The target was a recombinase family protein from Kribbella, possibly a single domain of it. Its site centred on an exposed strand, flanked by helices and followed by a glycine-rich loop. The binder was an 83-residue minibinder.

Target sequence: MTTEWTGAAVSGSSDAVRALLQAEGRPSAWTLGYVDATKMRRAELDAHLARIREYAERHQLSLIATYVDEPDGGGGGFQALRNRIETAAPSPVLVTTLAHLDPAAIDLEGRTTAETRRQYLQRQGTDVTEVFP

Starting binder: MKKIKNIGALIELNFPNGLRAVIVLPKNVFENDDKTSVDYDITVYDKDGKILKEEHETLDENPSLVDFIDVMIDYVLEKYVLQ

Structure prediction before any mutation:
Amino acid sequence: MTTEWTGAAVSGSSDAVRALLQAEGRPSAWTLGYVDATKMRRAELDAHLARIREYAERHQLSLIATYVDEPDGGGGGFQALRNRIETAAPSPVLVTTLAHLDPAAIDLEGRTTAETRRQYLQRQGTDVTEVFP
Amino acid sequence: MKKIKNIGALIELNFPNGLRAVIVLPKNVFENDDKTSVDYDITVYDKDGKILKEEHETLDENPSLVDFIDVMIDYVLEKYVLQ
Repeated sequence: MTTEWTGAAVSGSSDAVRALLQAEGRPSAWTLGYVDATKMRRAELDAHLARIREYAERHQLSLIATYVDEPDGGGGGFQALRNRIETAAPSPVLVTTLAHLDPAAIDLEGRTTAETRRQYLQRQGTDVTEVFP
Repeated sequence: MKKIKNIGALIELNFPNGLRAVIVLPKNVFENDDKTSVDYDITVYDKDGKILKEEHETLDENPSLVDFIDVMIDYVLEKYVLQ
């Protein structure tokens, strides 16, 4: 296996996905997922991911990406989610329960902040939906 | 195929054609170090959950987190969806 990657500049990635979704006749409303899997086994993670996908399908939401925090990962999944929220058009976020957002937020440099992840999303005006309340 | 051992994040991508991709990012992607390359793993699944492709990729740059994630998403989209 060998796959070439050019490392090209990036601002067009969302445009390509948006164009594809519009060409398929799907709604262009983007939805993101988030899972704090730091204390989960793989089967639990898979179940949480499946629940988020099932909710999005049932409600005809275009779930583009789900970001996952792994054990000992230092909050990288939330950091990636934050990066997306701060650089792209507003996107609602699906979680299984709000408990996934109880930990401290992580800034774009990987440092914990005084606010929780839930408070961060609220401050950004991001809609958050529990798919398994 | 290499396996990332120090995982920082996992990103599941859902494409309109029913394919899914799981990208595994090592912890050092999220560290503010002077690095010359970044590794990551990609697994692509079909509609039935069967693995179509497993890849280990290396970007020979030290991109910002913004640039890295978006370029990765475009790469996966162009290679497996738009083809």

In the starting model, the binder's first strand paired with the target's through backbone hydrogen bonds to Ile64, Thr66 and Val68, while its two helices reached the surrounding surface. Nothing was measured in a laboratory: structures and outcomes alike were computed. Each candidate added edits to the current lead, initially the starting binder. Because edits came in pairs, their separate effects could only be inferred.

For the first candidate, Phe15Ala with Glu55Leu, predicted binding was steady. Both binder strand residues had only grazed the target, at Arg26 and Met1 respectively, and neither replacement made a lasting contact. The pose shifted, but these peripheral side chains seemed dispensable. The lead stayed.

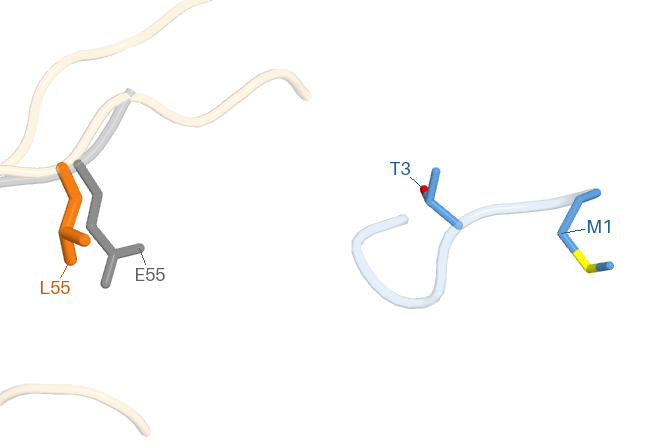
Glu55Leu near the target's Met1 and Thr3, with the old side chain gray, the new one orange and target residues blue. In every panel, a dashed line is a polar contact in that particular model; a bond that most other predictions lack is treated as absent in the text.

In silico, Leu10Tyr with Asp70Tyr lowered affinity and was dropped. On the binder's pairing strand, Tyr10 kept leucine's backbone bond and packing with the target's Val68 and added Leu49 and Glu70. On the second helix, Tyr70 lay against the target's Leu21, whereas aspartate had brushed Ser13. Packing on the target's Leu63 and Thr87 disappeared, so the bulky rings may have disturbed the fit elsewhere.

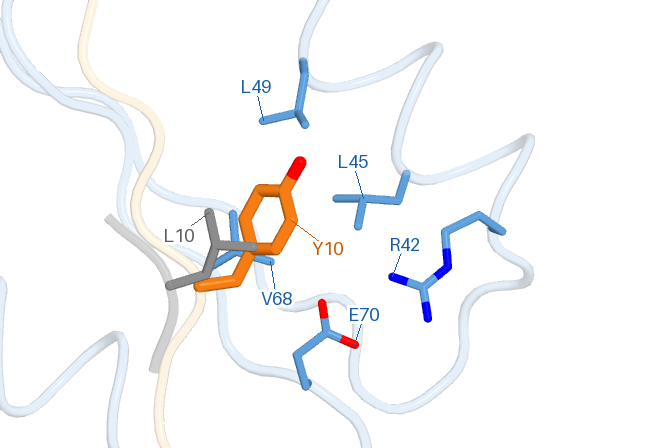
Leu10Tyr with the target's Arg42, Leu45, Leu49, Val68 and Glu70.

Set against the current lead, Pro16Arg with Val81Arg was indistinguishable in predicted binding and was not kept. The binder's loop proline had rested on the target's Leu20 and Leu21, while arginine only skimmed Arg26 in a shifted pose. Position 81, on the second helix, had no stable contact either way. The proline's hydrophobic packing was apparently not essential.

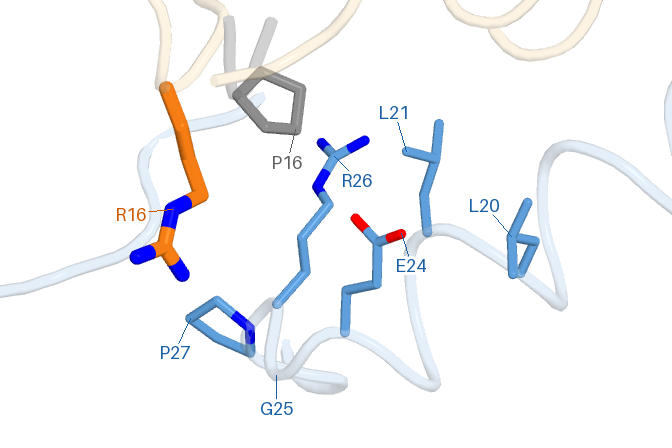
Pro16Arg with the target's Leu20, Leu21, Glu24 and Arg26.

The next candidate, Glu12Met with Glu57Arg, reached parity in computed binding, leaving the lead unchanged. On the pairing strand, Met12 gave up a salt bridge to the target's Arg53 but packed against Leu49 and Val68, retaining the backbone bond to Thr66. The pose moved, and hydrophobic contact perhaps compensated for the lost charge pair. On the fourth strand, Arg57 lost only faint contacts with the target's Met1 and Thr3.

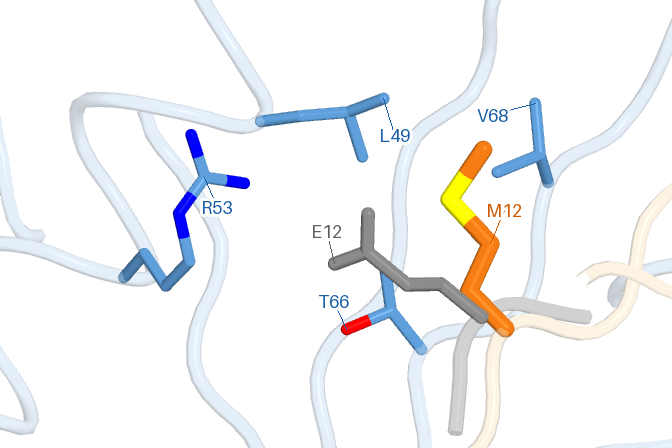
Glu12Met with the target's Leu49, Arg53, Thr66 and Val68.

The candidate carrying Lys35Ile and Asn62Pro was predicted to bind more strongly and became the current lead. Both positions lay in binder loops, with no persistent target contact before or after. Elsewhere, the binder's Asp74 gained a hydrogen bond to the target's Ser13. Proline restricts the backbone and might have steadied the loop before the second helix, but the contacts did not establish a cause.

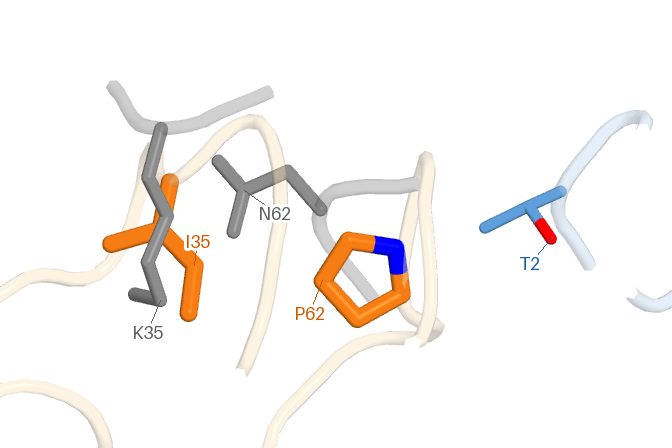
Asn62Pro and Lys35Ile, with the target's Thr2.

Predicted binding after Leu10Phe with Arg20Lys was weaker, and both were discarded. Phe10 added the target's Leu45 and Leu49 to its contacts with Val68 and Glu70. On the second strand, Lys20 remained near the target's like-charged Arg53 but lost arginine's packing against it. The pose shifted, and the binder's Lys27 left the target's Asp72 and Gly73. For a second time, a ring at position 10 touched more of the target in a candidate that fared worse.

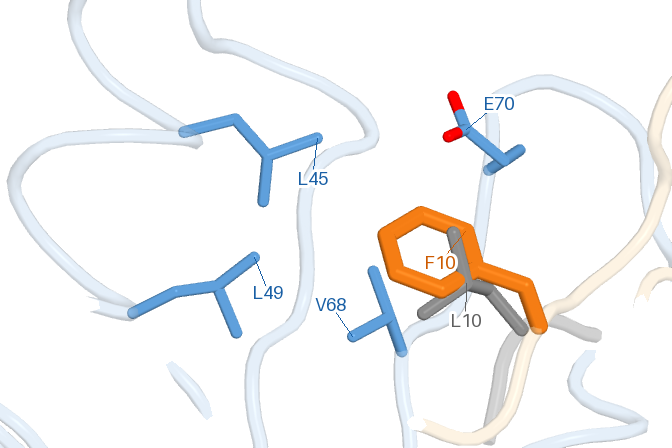
Leu10Phe with the target's Leu45, Leu49, Val68 and Glu70.

For Glu12Phe with Glu78Leu, computed affinity was lower, so the lead held. Phe12 traded the salt bridge to the target's Arg53 for packing on Leu49 and Val68, as methionine had. Leu78, on the second helix, gained contact with the target's Val17. However, the pose changed and the binder's Asp74 lost the target's Ser13. A rigid ring may have fitted less easily than flexible methionine, though Leu78 could also have been responsible.

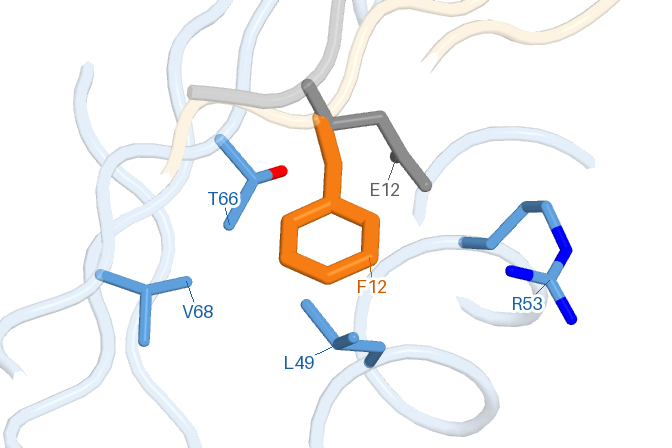
Glu12Phe with the target's Leu49, Arg53, Thr66 and Val68.

In silico, Ala9Ser with Glu12Asp reduced affinity sharply and was set aside. Both sat on the pairing strand. Ala9 had packed against the target's Gly76, whereas polar serine made only glancing contacts. Asp12 kept the salt bridge to the target's Arg53, but its packing moved from that residue to Leu49. In the shifted pose, the binder's first helix lost contacts with the target's Asp72, Gly73 and Gln79. Keeping the charge was not enough, perhaps because the shorter acid pulled the strand out of place or serine spoiled a close fit.

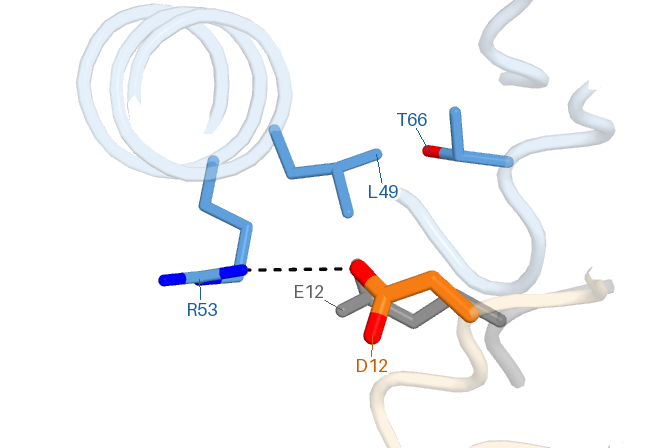
Glu12Asp with the target's Leu49, Arg53 and Thr66.

Compared with the current lead, Phe30Gln with Glu61Lys was inferior in predicted binding and was not adopted. On the first helix, Phe30 had covered the target's Gly76 and Gln79, while glutamine found no lasting partner. The loop edit at 61 removed packing on the target's Thr2, and the pose moved. Glycine leaves backbone exposed for a flat ring to lie on, so losing phenylalanine plausibly mattered.

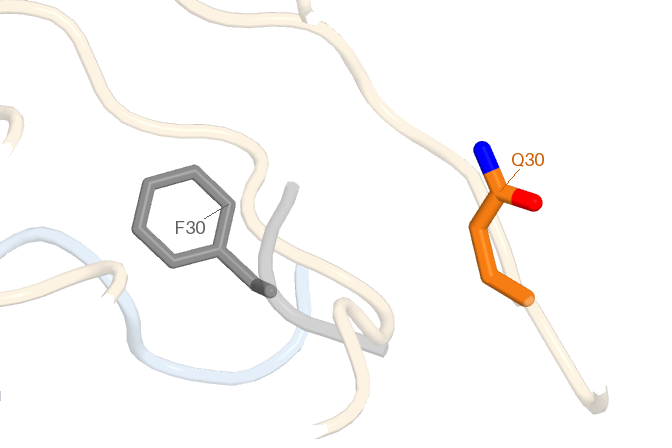
Phe30Gln, with the old binder laid onto the new pose and no target residue close enough to draw.

For Leu59Phe with Glu78Gln, the computed result was parity, and the lead remained. On the fourth strand, Phe59 packed against the target's Trp5 as leucine had, while Gln78 lost only a marginal contact with the target's Ala8. The binder's Thr58 gained a backbone bond to the target's Thr3 without evident benefit. This edge seemed to accept either hydrophobic shape.

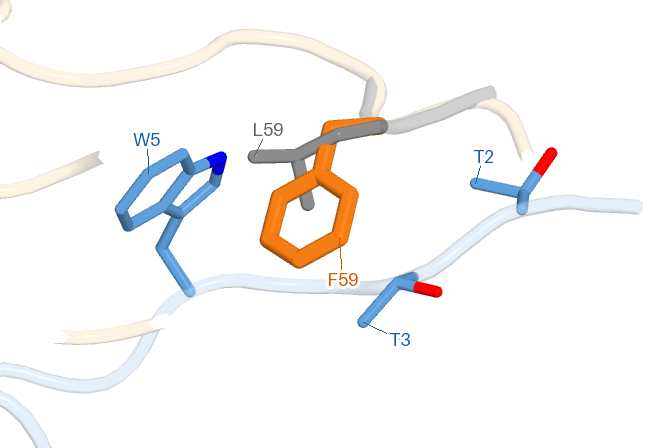
Leu59Phe with the target's Thr2, Thr3 and Trp5.

The candidate with Val66Asn and Tyr75Ile, both on the second helix, was expected to bind about as strongly as the lead and was not retained. Asn66 replaced packing on the target's Asn83 and Thr87 with a hydrogen bond to Thr87, a reasonable exchange on a polar surface. Ile75 took over tyrosine's contact with the target's Trp5, suggesting that a ring was unnecessary there.

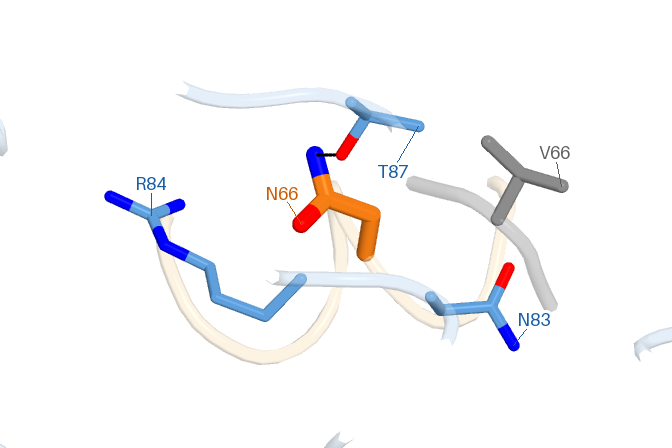
Val66Asn with the target's Asn83, Arg84 and Thr87.

Modelled binding after Leu65Tyr with Asp70Ser was weaker, and neither edit was kept. In the current lead, Asp70 formed a salt bridge with the target's Arg84, which short, neutral serine could not replace. On the same helix, Leu65 had grazed the target's Asn83, and tyrosine made no stable contact. The pose shifted as well. The lost charge pair was a plausible cause.

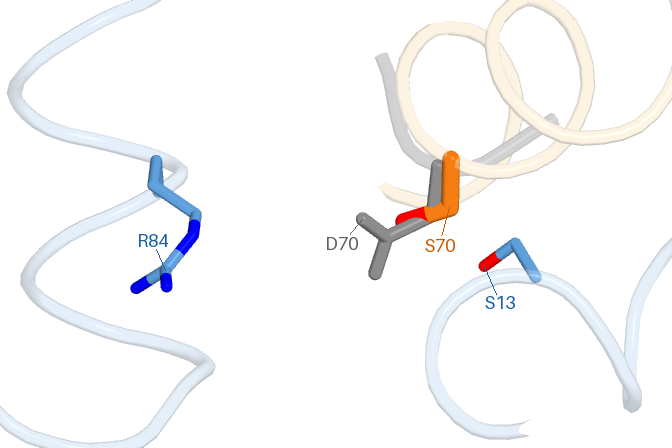
Asp70Ser with the target's Ser13 and Arg84.

For Asn14Thr with Ile69Val, predicted binding was higher, and this candidate became the current lead. On the pairing strand, Thr14 kept the backbone bond to the target's Ile64, exchanged packing on Leu63 for a hydrogen bond to its backbone, and packed against Arg53. Threonine favors strands and offers both a hydroxyl and a methyl group, which may have suited this spot. On the second helix, the smaller Val69 lost packing on the target's Ala80, while the binder's Val66 gained the target's Arg84. The bond from the binder's Asp74 to the target's Ser13 vanished, so it was evidently not required.

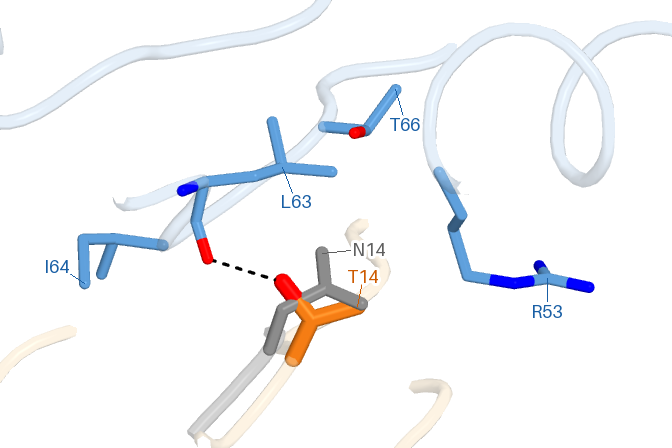
Asn14Thr with the target's Arg53, Leu63, Ile64 and Thr66.

In silico, Leu52Ile with Leu65Gln lowered affinity, and the lead stood. Position 52, on the fourth strand, had no lasting target contact in either form. Leu65 had by now settled against the target's Ala80, whereas glutamine only brushed Gln79, and the binder's Val66 lost the target's Arg84. A nonpolar side chain probably seated this end of the helix better.

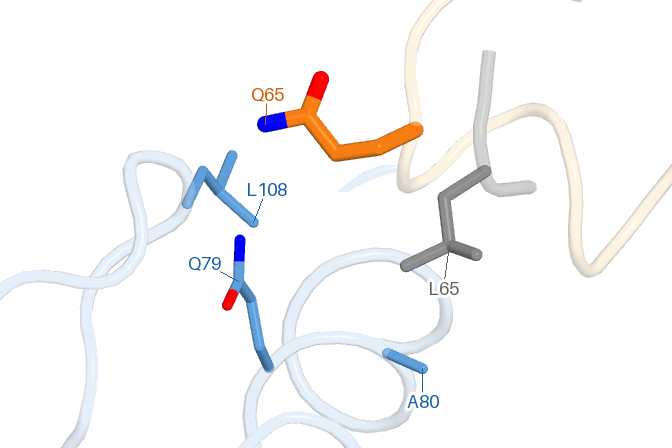
Leu65Gln with the target's Gln79, Ala80 and Leu108.

Against the current lead, Leu10Ile with Ile73Leu was indistinguishable in computed binding and was not carried forward. Ile10 reproduced leucine's contacts with the target's Val68 and Glu70. On the second helix, Leu73 packed on the target's Trp30 and Ile64 in place of Val17. Both swaps preserved size and hydrophobicity, which probably explained the tolerance.

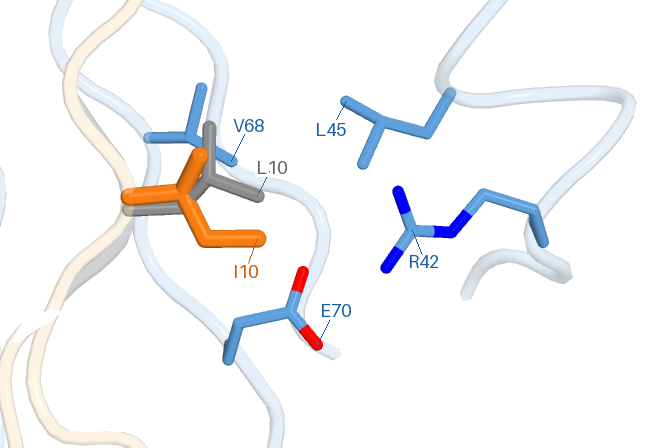
Leu10Ile with the target's Arg42, Leu45, Val68 and Glu70.

Leu10Ile with Val81Leu also gave predicted parity, leaving the lead in place. Ile10 again kept the same contacts, and Leu81 lost only valine's slight touch on the target's Leu20. Position 10 thus seemed to accept either branched aliphatic residue.

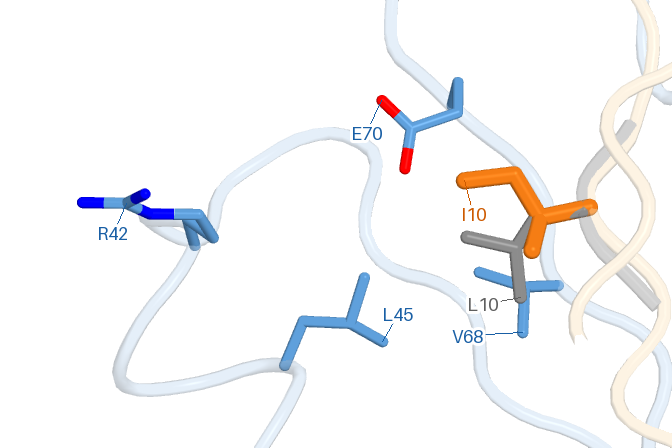
Leu10Ile beside the target's Arg42, Leu45, Val68 and Glu70.

The candidate with Arg20Glu and Asp74Gln was predicted to bind far less strongly and was dropped. Glu20 turned a like-charge pairing with the target's Arg53 into a salt bridge, but lost the packing against it. Gln74 lost aspartate's contact with the target's Ser13. The pose shifted, stripping the binder's Thr14 from the target's Arg53 and Leu63, and its Leu65 from Ala80. Both replacements for Arg20 had now lost its packing, hinting that this mattered more than charge, although the accompanying edits may have contributed.

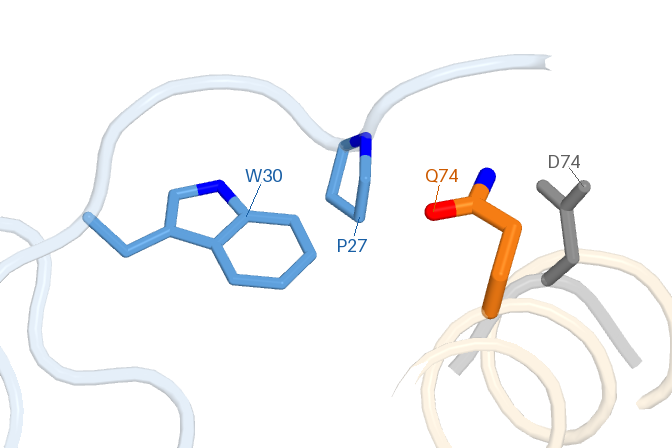
Asp74Gln with the target's Pro27 and Trp30, the old binder laid onto the new pose.

The best design overall carried Lys35Ile, Asn62Pro, Asn14Thr and Ile69Val. It was predicted to bind better than the start, with a confidently modelled interface.

Final binder: MKKIKNIGALIELTFPNGLRAVIVLPKNVFENDDITSVDYDITVYDKDGKILKEEHETLDEPPSLVDFVDVMIDYVLEKYVLQ

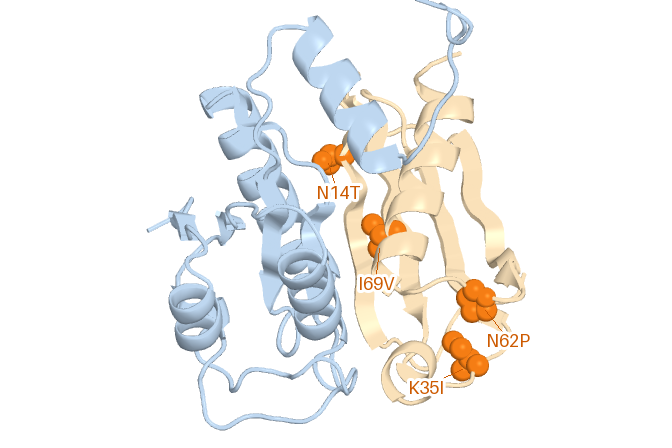
The final complex, with the target pale blue, the binder pale orange and side chains that differ from the start as orange spheres.

For this target, the predictions favored a binder strand paired through positions 10, 12 and 14 with the target's Val68, Thr66 and Ile64. Suitable side chains were alanine at 9, leucine or isoleucine at 10, long and flexible glutamate or methionine at 12, and threonine at 14, with Arg20 packed against the target's Arg53. On the binder's helices, they favored Phe30 over the target's Gly76 and Gln79, Leu65 against Ala80, Asp70 paired with Arg84, and Asp74 beside Ser13. Binder positions 16, 59, 66, 73, 75 and 81 were more forgiving.

With the caveat that no edit was tested alone, the predictions argued against rings at binder positions 10 and 12, serine at 9, aspartate at 12, glutamine at 30 or 65, and replacing Arg20, Asp70 or Asp74. An extra contact or salt bridge was no guarantee of stronger predicted binding, especially when the rest of the interface moved.